# Edits to a nanobody on an exposed strand of a Serpentinicella phosphoesterase

Two neighbouring tyrosines stand out on the target's surface strand, followed directly by a glutamate and a glutamine. This short stretch offers a binder aromatic faces, a negative charge and an exposed backbone. The target is a phosphoesterase from Serpentinicella, possibly one domain of a longer protein, and the binder is a nanobody.

Target sequence: MRIGILGDSHEQVKDIDRCIKKLNNVNIIIHTGDMLKDALYITRKHNIPVIGVRGNCDPYNAGEEEILYTANNYNILICHGHNYGVKSSLKMILHRGKNANAHIIVFGHTHIPYYEQVDSIHLLNPGSLAFPRGFSKKSVAIIEINERISIKHIEV

Starting nanobody sequence: EVQLVESGGGLVQPGGSLRLSCAASGFTFSSYTMSWVRQAPGKGLEWVSYIIADGFYTNYADSVKGRFTISRDNSKNTLYLQMNSLRAEDTASYYCARYSVVDRSFDVWGQGTLVTVSS

Numbering runs sequentially along each chain, so nanobody positions do not follow antibody schemes. The structures, and every gain, loss or tie described here, are computed estimates, not measurements.

The tyrosines are target Tyr114 and Tyr115, followed by Glu116 and Gln117. In the starting model, binder Ile52 and Val101 pack on Tyr114, and Ala53 packs on Tyr115. Binder Phe56 covers a patch formed by target Pro113, Ser139, His153, Ile154 and Glu155, while Asp54 hydrogen-bonds to His153. Binder Ser31 pairs with Gln117 through the backbone. Each step below is compared with the reference, the best design so far.

## 1. Asparagine in place of Ser31

The edit places asparagine in place of Ser31, in the first binding loop (CDR1). Its predicted consequence for complex formation with the target is no clear difference, so the starting design stays the reference. Ser31 packs on target Gln117 and pairs with it backbone to backbone. Asparagine keeps both contacts and adds hydrogen bonds to Tyr115 and Gln117. These extra polar contacts may simply replace ones made with water, leaving little net benefit.

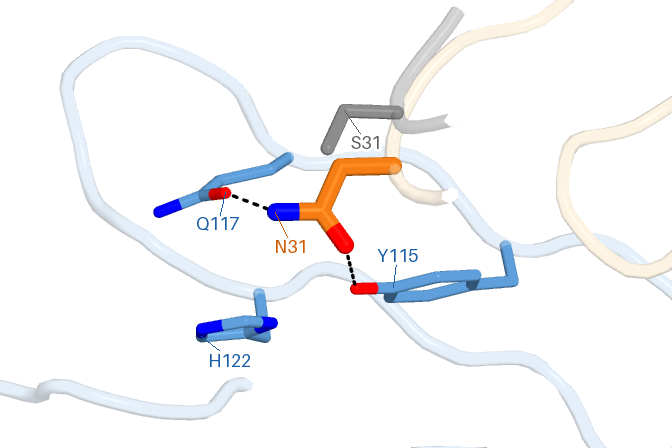
Asparagine in place of binder Ser31, with the old side chain in gray, the new one in orange and target Tyr115, Gln117 and His122 in blue. The close-ups each come from a single predicted structure, whose polar contacts are dashed; a bond that most other predictions lack is treated as absent in the text.

## 2. Aspartate in place of Phe56

The edit is aspartate in place of Phe56, in the second binding loop (CDR2). One would expect this variant to bind the target more weakly than the reference, which is kept. Phe56 packs on target Pro113, Ser139, His153, Ile154 and Glu155. The model does not place the aspartate variant reliably, so its new contacts cannot be described. A small, charged side chain is probably a poor substitute for a broad aromatic one on this largely apolar patch.

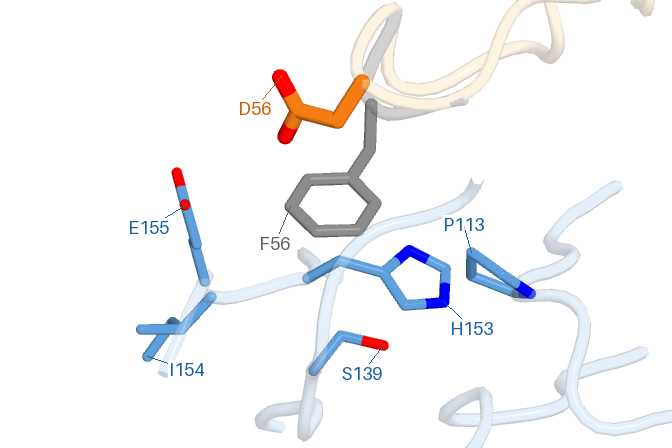
Aspartate in place of binder Phe56, laid onto the earlier design's pose, with target Pro113, Ser139, His153, Ile154 and Glu155.

## 3. Tyrosine in place of Ser31

The edit is tyrosine in place of Ser31. It was evaluated for its effect on binding to the target, and the predicted call is strongly favorable: the variant becomes the reference. The backbone pairing and the packing on target Gln117 remain. Tyrosine also packs on His122, and its side chain hydrogen-bonds to the backbone of Ile149. Elsewhere, binder Ala53 gains backbone pairing with Tyr115. The larger aromatic side chain, with a polar end, likely lets this position reach more of the target than serine can.

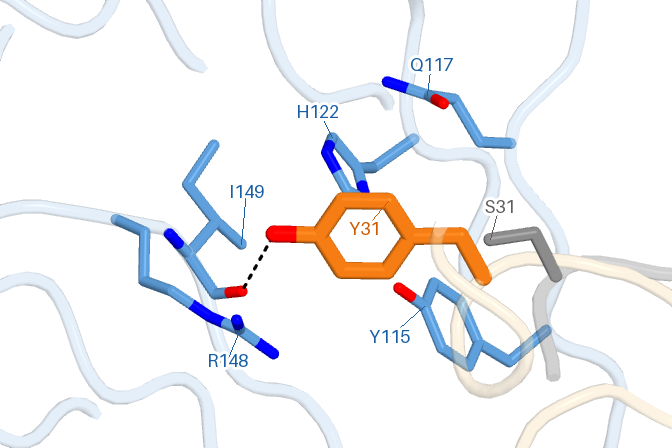
Tyrosine in place of binder Ser31, with target Tyr115, Gln117, His122, Arg148 and Ile149.

## 4. Isoleucine in place of Tyr31

The edit is isoleucine in place of Tyr31. The interaction made by this variant is predicted to lose strength against the reference, which is retained. Isoleucine keeps the backbone pairing and packing with target Gln117 but loses both His122 and the hydrogen bond to the Ile149 backbone. Contacts from Ala53 to Tyr115, Asp54 to Lys152 and Val102 to Leu90 also disappear. Isoleucine is apolar but lacks both the aromatic ring and the hydroxyl, which may explain the decline.

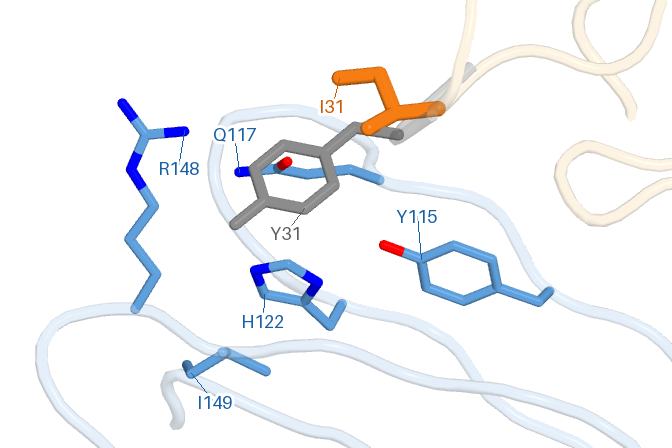
Isoleucine in place of binder Tyr31, with target Tyr115, Gln117, His122, Arg148 and Ile149.

## 5. Phenylalanine in place of Tyr31

The edit is phenylalanine in place of Tyr31, which removes only the hydroxyl. In terms of predicted binding, it is a step backward from the reference, and Tyr31 stays. Phenylalanine still packs on target Gln117 and His122 and keeps the backbone pairing. What it loses is the side-chain hydrogen bond to the backbone of Ile149. The ring alone therefore appears insufficient, and the hydroxyl probably contributes.

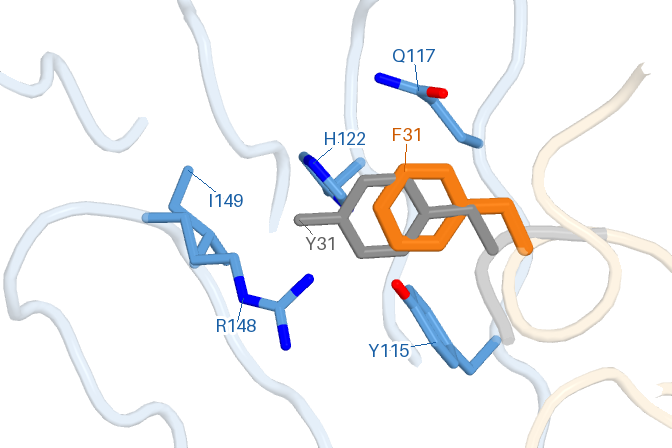
Phenylalanine in place of binder Tyr31, with target Tyr115, Gln117, His122, Arg148 and Ile149.

## 6. Threonine in place of Ile52

The edit is threonine in place of Ile52, in CDR2. Its predicted effect on binding is strongly negative, and the reference is unchanged. Ile52 packs on target Tyr114. The threonine variant has no dependable modelled placement, so its contacts remain unknown. Threonine is smaller and more polar than isoleucine, and probably offers the tyrosine a weaker apolar surface.

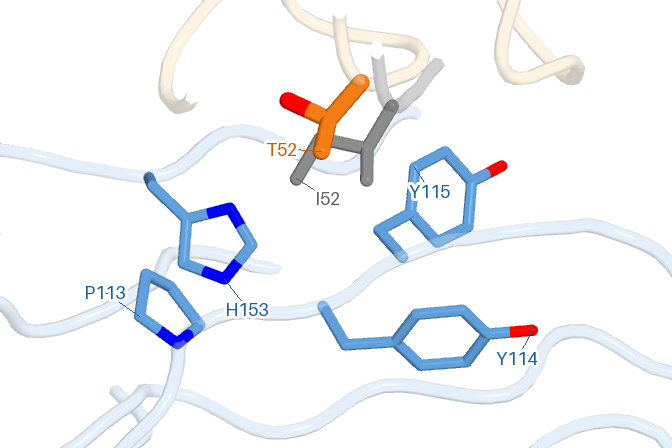
Threonine in place of binder Ile52, with target Pro113, Tyr114, Tyr115 and His153.

## 7. Tryptophan in place of Ile52

The edit is tryptophan in place of Ile52. The predicted consequence for complex formation with the target is a large loss, so Ile52 remains. Here too the model gives no trustworthy placement to set against isoleucine's packing on Tyr114. Tryptophan is apolar but much bulkier, so it may be too large for the space that isoleucine fills.

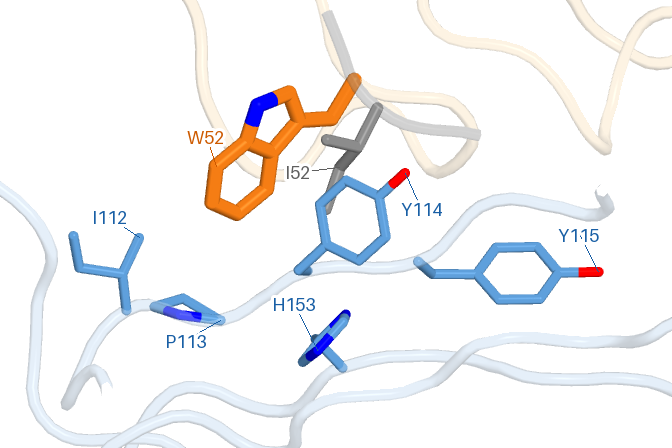
Tryptophan in place of binder Ile52, with target Ile112, Pro113, Tyr114, Tyr115 and His153.

## 8. Methionine in place of Val101

The edit is methionine in place of Val101, in the third binding loop (CDR3). One would expect this variant to bind the target about as tightly as the reference, which is kept. Val101 packs on target Tyr114 and Glu116, and its backbone hydrogen-bonds to Glu116. Methionine keeps the Tyr114 packing and the backbone bond but loses the packing on Glu116. The pairing of Ala53 with Tyr115 is also lost. Retained apolar contact with Tyr114 may help explain why the prediction barely moves.

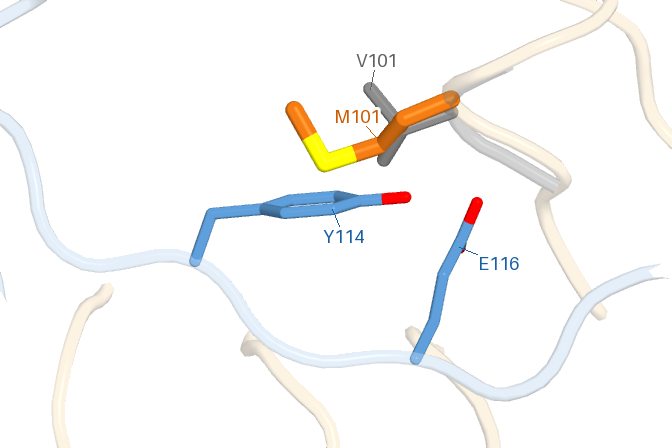
Methionine in place of binder Val101, with target Tyr114 and Glu116.

## 9. Arginine in place of Thr33 and tyrosine in place of Val101

Two edits come together: arginine in place of Thr33, in CDR1, and tyrosine in place of Val101. The pair was evaluated for its effect on binding to the target, and the predicted call is unfavorable; the reference stands. Thr33 hydrogen-bonds to target Glu116, and arginine replaces that with a salt bridge. Tyr101 gives up Val101's contacts with Tyr114 and Glu116, packing instead on Leu90 and Val118 and hydrogen-bonding to the Leu90 backbone. Binder Val102 loses its packing on Leu90 and Lys91. The added salt bridge evidently does not offset the other changes, but the two edits cannot be judged separately.

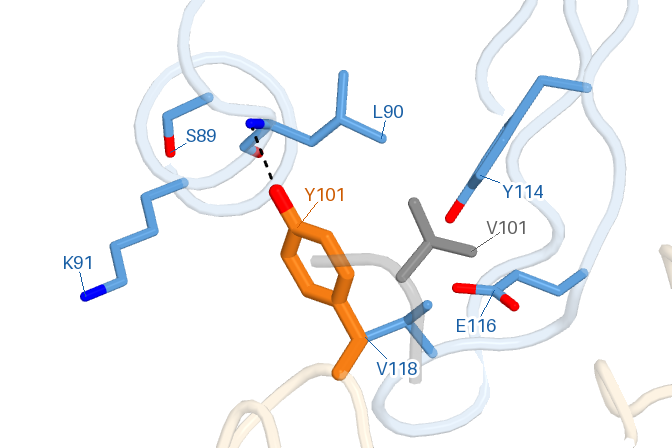
Tyrosine in place of binder Val101, with the old binder laid onto the new pose and target Ser89, Leu90, Lys91, Tyr114, Glu116 and Val118.

## 10. Asparagine in place of Asp54

The edit is asparagine in place of Asp54, in CDR2. The interaction made by this variant is predicted to lose strength against the reference, which keeps Asp54. Asp54 packs on target Lys152 and hydrogen-bonds to both the side chain and the backbone of His153. Asparagine keeps the side-chain bond and packs on Tyr115, but loses the backbone bond and the Lys152 contact. Contacts from Tyr31 to Ile149 and from Val101 to Glu116 vanish too. Losing a negative charge beside a lysine likely contributes.

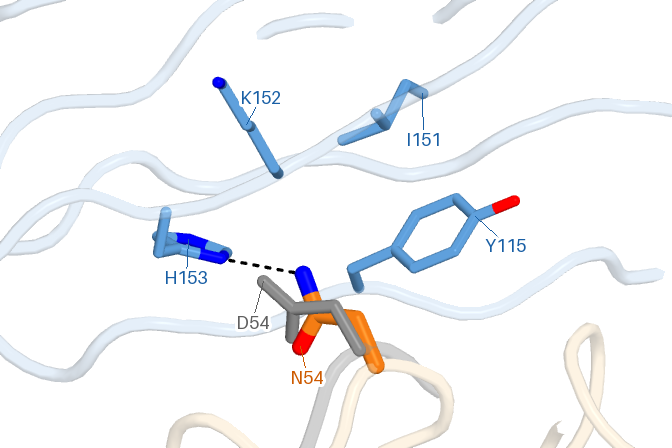
Asparagine in place of binder Asp54, with target Tyr115, Ile151, Lys152 and His153.

## 11. Lysine in place of Tyr32 and threonine in place of Ser105

Two edits come together: lysine in place of Tyr32, in CDR1, and threonine in place of Ser105, in CDR3. In terms of predicted binding, the pair is an improvement over the reference and replaces it. Tyr32 only grazes target Gln117, whereas the lysine side chain hydrogen-bonds to that residue's backbone. Position 105 has no lasting target contact before or after. The new hydrogen bond is a plausible contributor, but the gain belongs to the pair, since neither edit is tested alone.

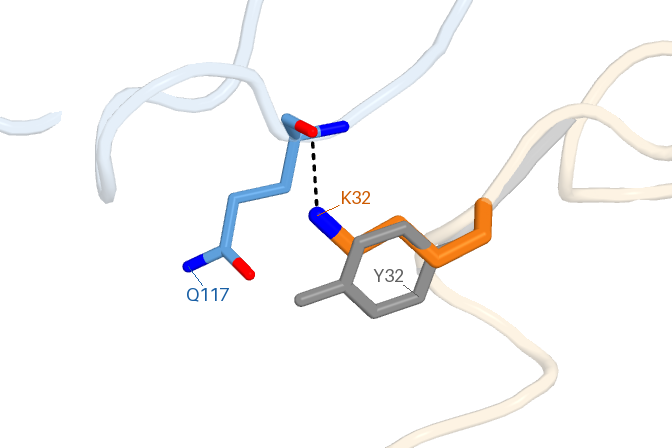
Lysine in place of binder Tyr32, with target Gln117.

## 12. Serine in place of Ile52

The edit is serine in place of Ile52. Its predicted effect on binding is negative, and the reference from the previous step is kept. Isoleucine's packing on target Tyr114 disappears, and serine makes no lasting contact in its place. Ala53 loses its pairing with Tyr115, Tyr57 its packing on Ile112, and Val102 its packing on Lys91. Serine is probably too small and polar to replace the apolar contact.

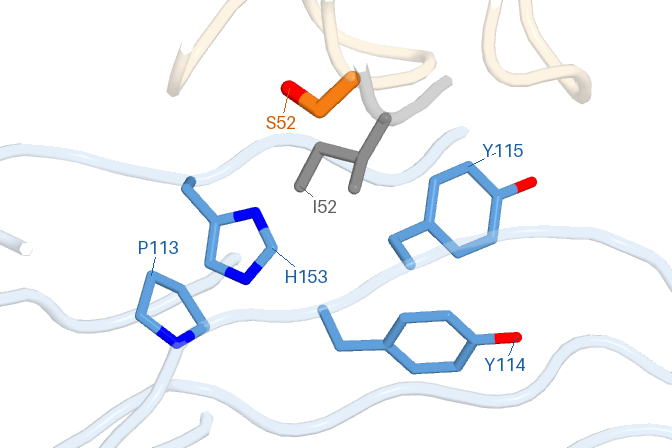
Serine in place of binder Ile52, with target Pro113, Tyr114, Tyr115 and His153.

## 13. Phenylalanine in place of Tyr99

The edit is phenylalanine in place of Tyr99, in CDR3. The predicted consequence for complex formation with the target is no clear difference, so Tyr99 stays. Both side chains touch target Glu116 only lightly. A hydrogen bond from binder Arg104 to the Ser88 backbone is lost, without a visible penalty. The hydroxyl at position 99 seems to matter little, in keeping with its marginal location.

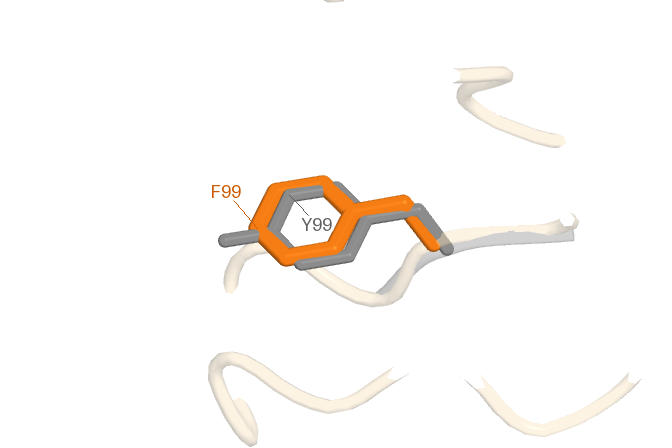
Phenylalanine in place of binder Tyr99, where no target residue is close enough to be drawn.

## 14. Leucine in place of Phe56

The edit is leucine in place of Phe56. One would expect this variant to bind the target much more weakly than the reference, which is unchanged. Leucine still packs on target Pro113 and His153 but loses Ser139, Ile154 and Glu155. Val101 also loses its packing on Glu116. Leucine is apolar yet smaller and not aromatic, so it probably cannot cover the same patch.

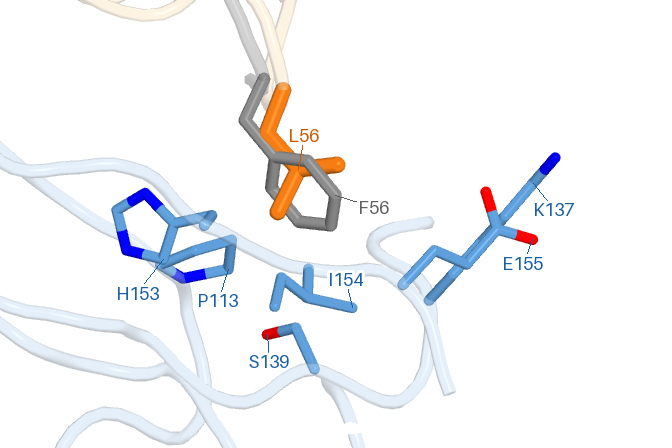
Leucine in place of binder Phe56, with target Pro113, Lys137, Ser139, His153, Ile154 and Glu155.

## 15. Phenylalanine in place of Ser100

The edit is phenylalanine in place of Ser100, in CDR3. It was evaluated for its effect on binding to the target, and the predicted call is favorable: the variant becomes the reference. Serine lightly touches target Glu116 and Val118; phenylalanine does the same and also brushes Gln117. Meanwhile, Val101 loses packing on Glu116, Val102 loses packing on Lys91, and Arg104 loses its bond to the Ser88 backbone. The listed contacts do not account for the gain.

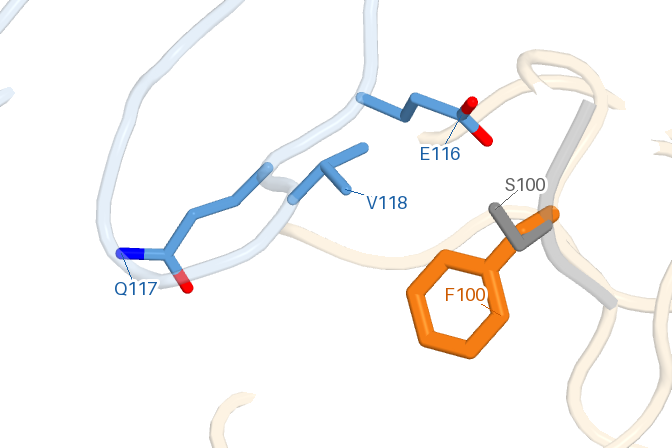
Phenylalanine in place of binder Ser100, with target Glu116, Gln117 and Val118.

## 16. Leucine in place of Phe56, on the new reference

The edit is again leucine in place of Phe56, now alongside Phe100. The interaction made by this variant is predicted to lose much of its strength against the reference, which stays. As before, leucine keeps target Pro113 and His153 and loses Ser139, Ile154 and Glu155. The change at position 100 does not rescue the smaller side chain, which again probably covers too little surface.

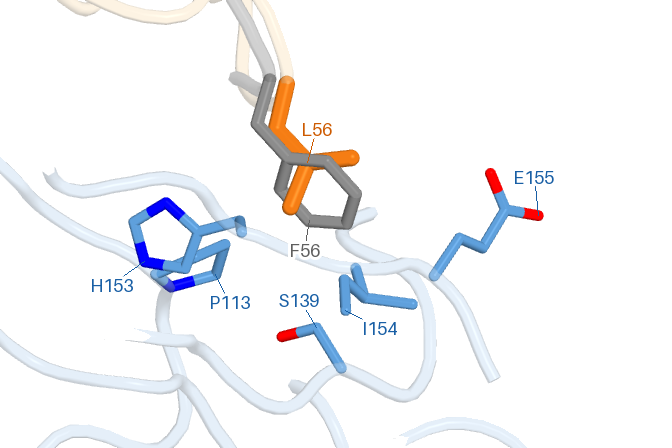
Leucine in place of binder Phe56 on the later reference, with target Pro113, Ser139, His153, Ile154 and Glu155.

## The best design

The best design overall is the reference from step 15, carrying Tyr31, Lys32, Phe100 and Thr105. Its predicted binding is far better than that of the starting nanobody, and its interface is modelled with confidence. Whether it binds in reality is unknown.

Final nanobody sequence: EVQLVESGGGLVQPGGSLRLSCAASGFTFSYKTMSWVRQAPGKGLEWVSYIIADGFYTNYADSVKGRFTISRDNSKNTLYLQMNSLRAEDTASYYCARYFVVDRTFDVWGQGTLVTVSS

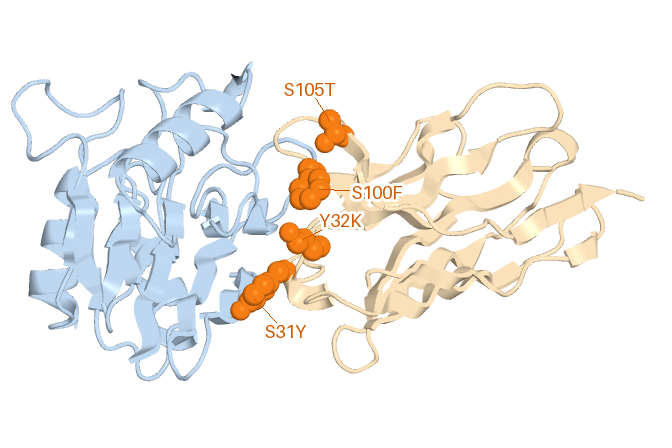
The whole final complex, with the target in pale blue, the binder in pale orange and the side chains that differ from the start as orange spheres.

## What this target wants from a binder

The predictions favor tyrosine at binder position 31, where an aromatic ring meets target Gln117 and His122 and a hydroxyl reaches the Ile149 backbone. Serine and asparagine score alike in the first comparison, and tyrosine outperforms serine, isoleucine and phenylalanine directly.

In CDR2, they favor a mid-sized apolar side chain at position 52, against Tyr114: threonine and serine are disfavored, as is bulky tryptophan. Position 54 favors aspartate over asparagine, near Lys152 and His153. Position 56 favors phenylalanine over both charged aspartate and smaller leucine, so its broad aromatic cover is worth preserving.

CDR3 is less clear-cut. Position 101 tolerates methionine in place of valine; tyrosine there fares poorly only together with arginine at position 33, so neither is condemned alone. Position 99 appears indifferent to losing its hydroxyl. Phenylalanine at position 100 is favored, though its contacts do not show why. Lysine at position 32 is promising, but its benefit is not separated from that of threonine at position 105.

Overall, the predictions favor keeping the apolar and aromatic contacts around Tyr114 and His153, keeping the negative charge near Lys152, and adding polar reach towards the backbone of Gln117 and Ile149. They advise against shrinking or charging position 56, and against assuming that an extra hydrogen bond or salt bridge will by itself improve binding.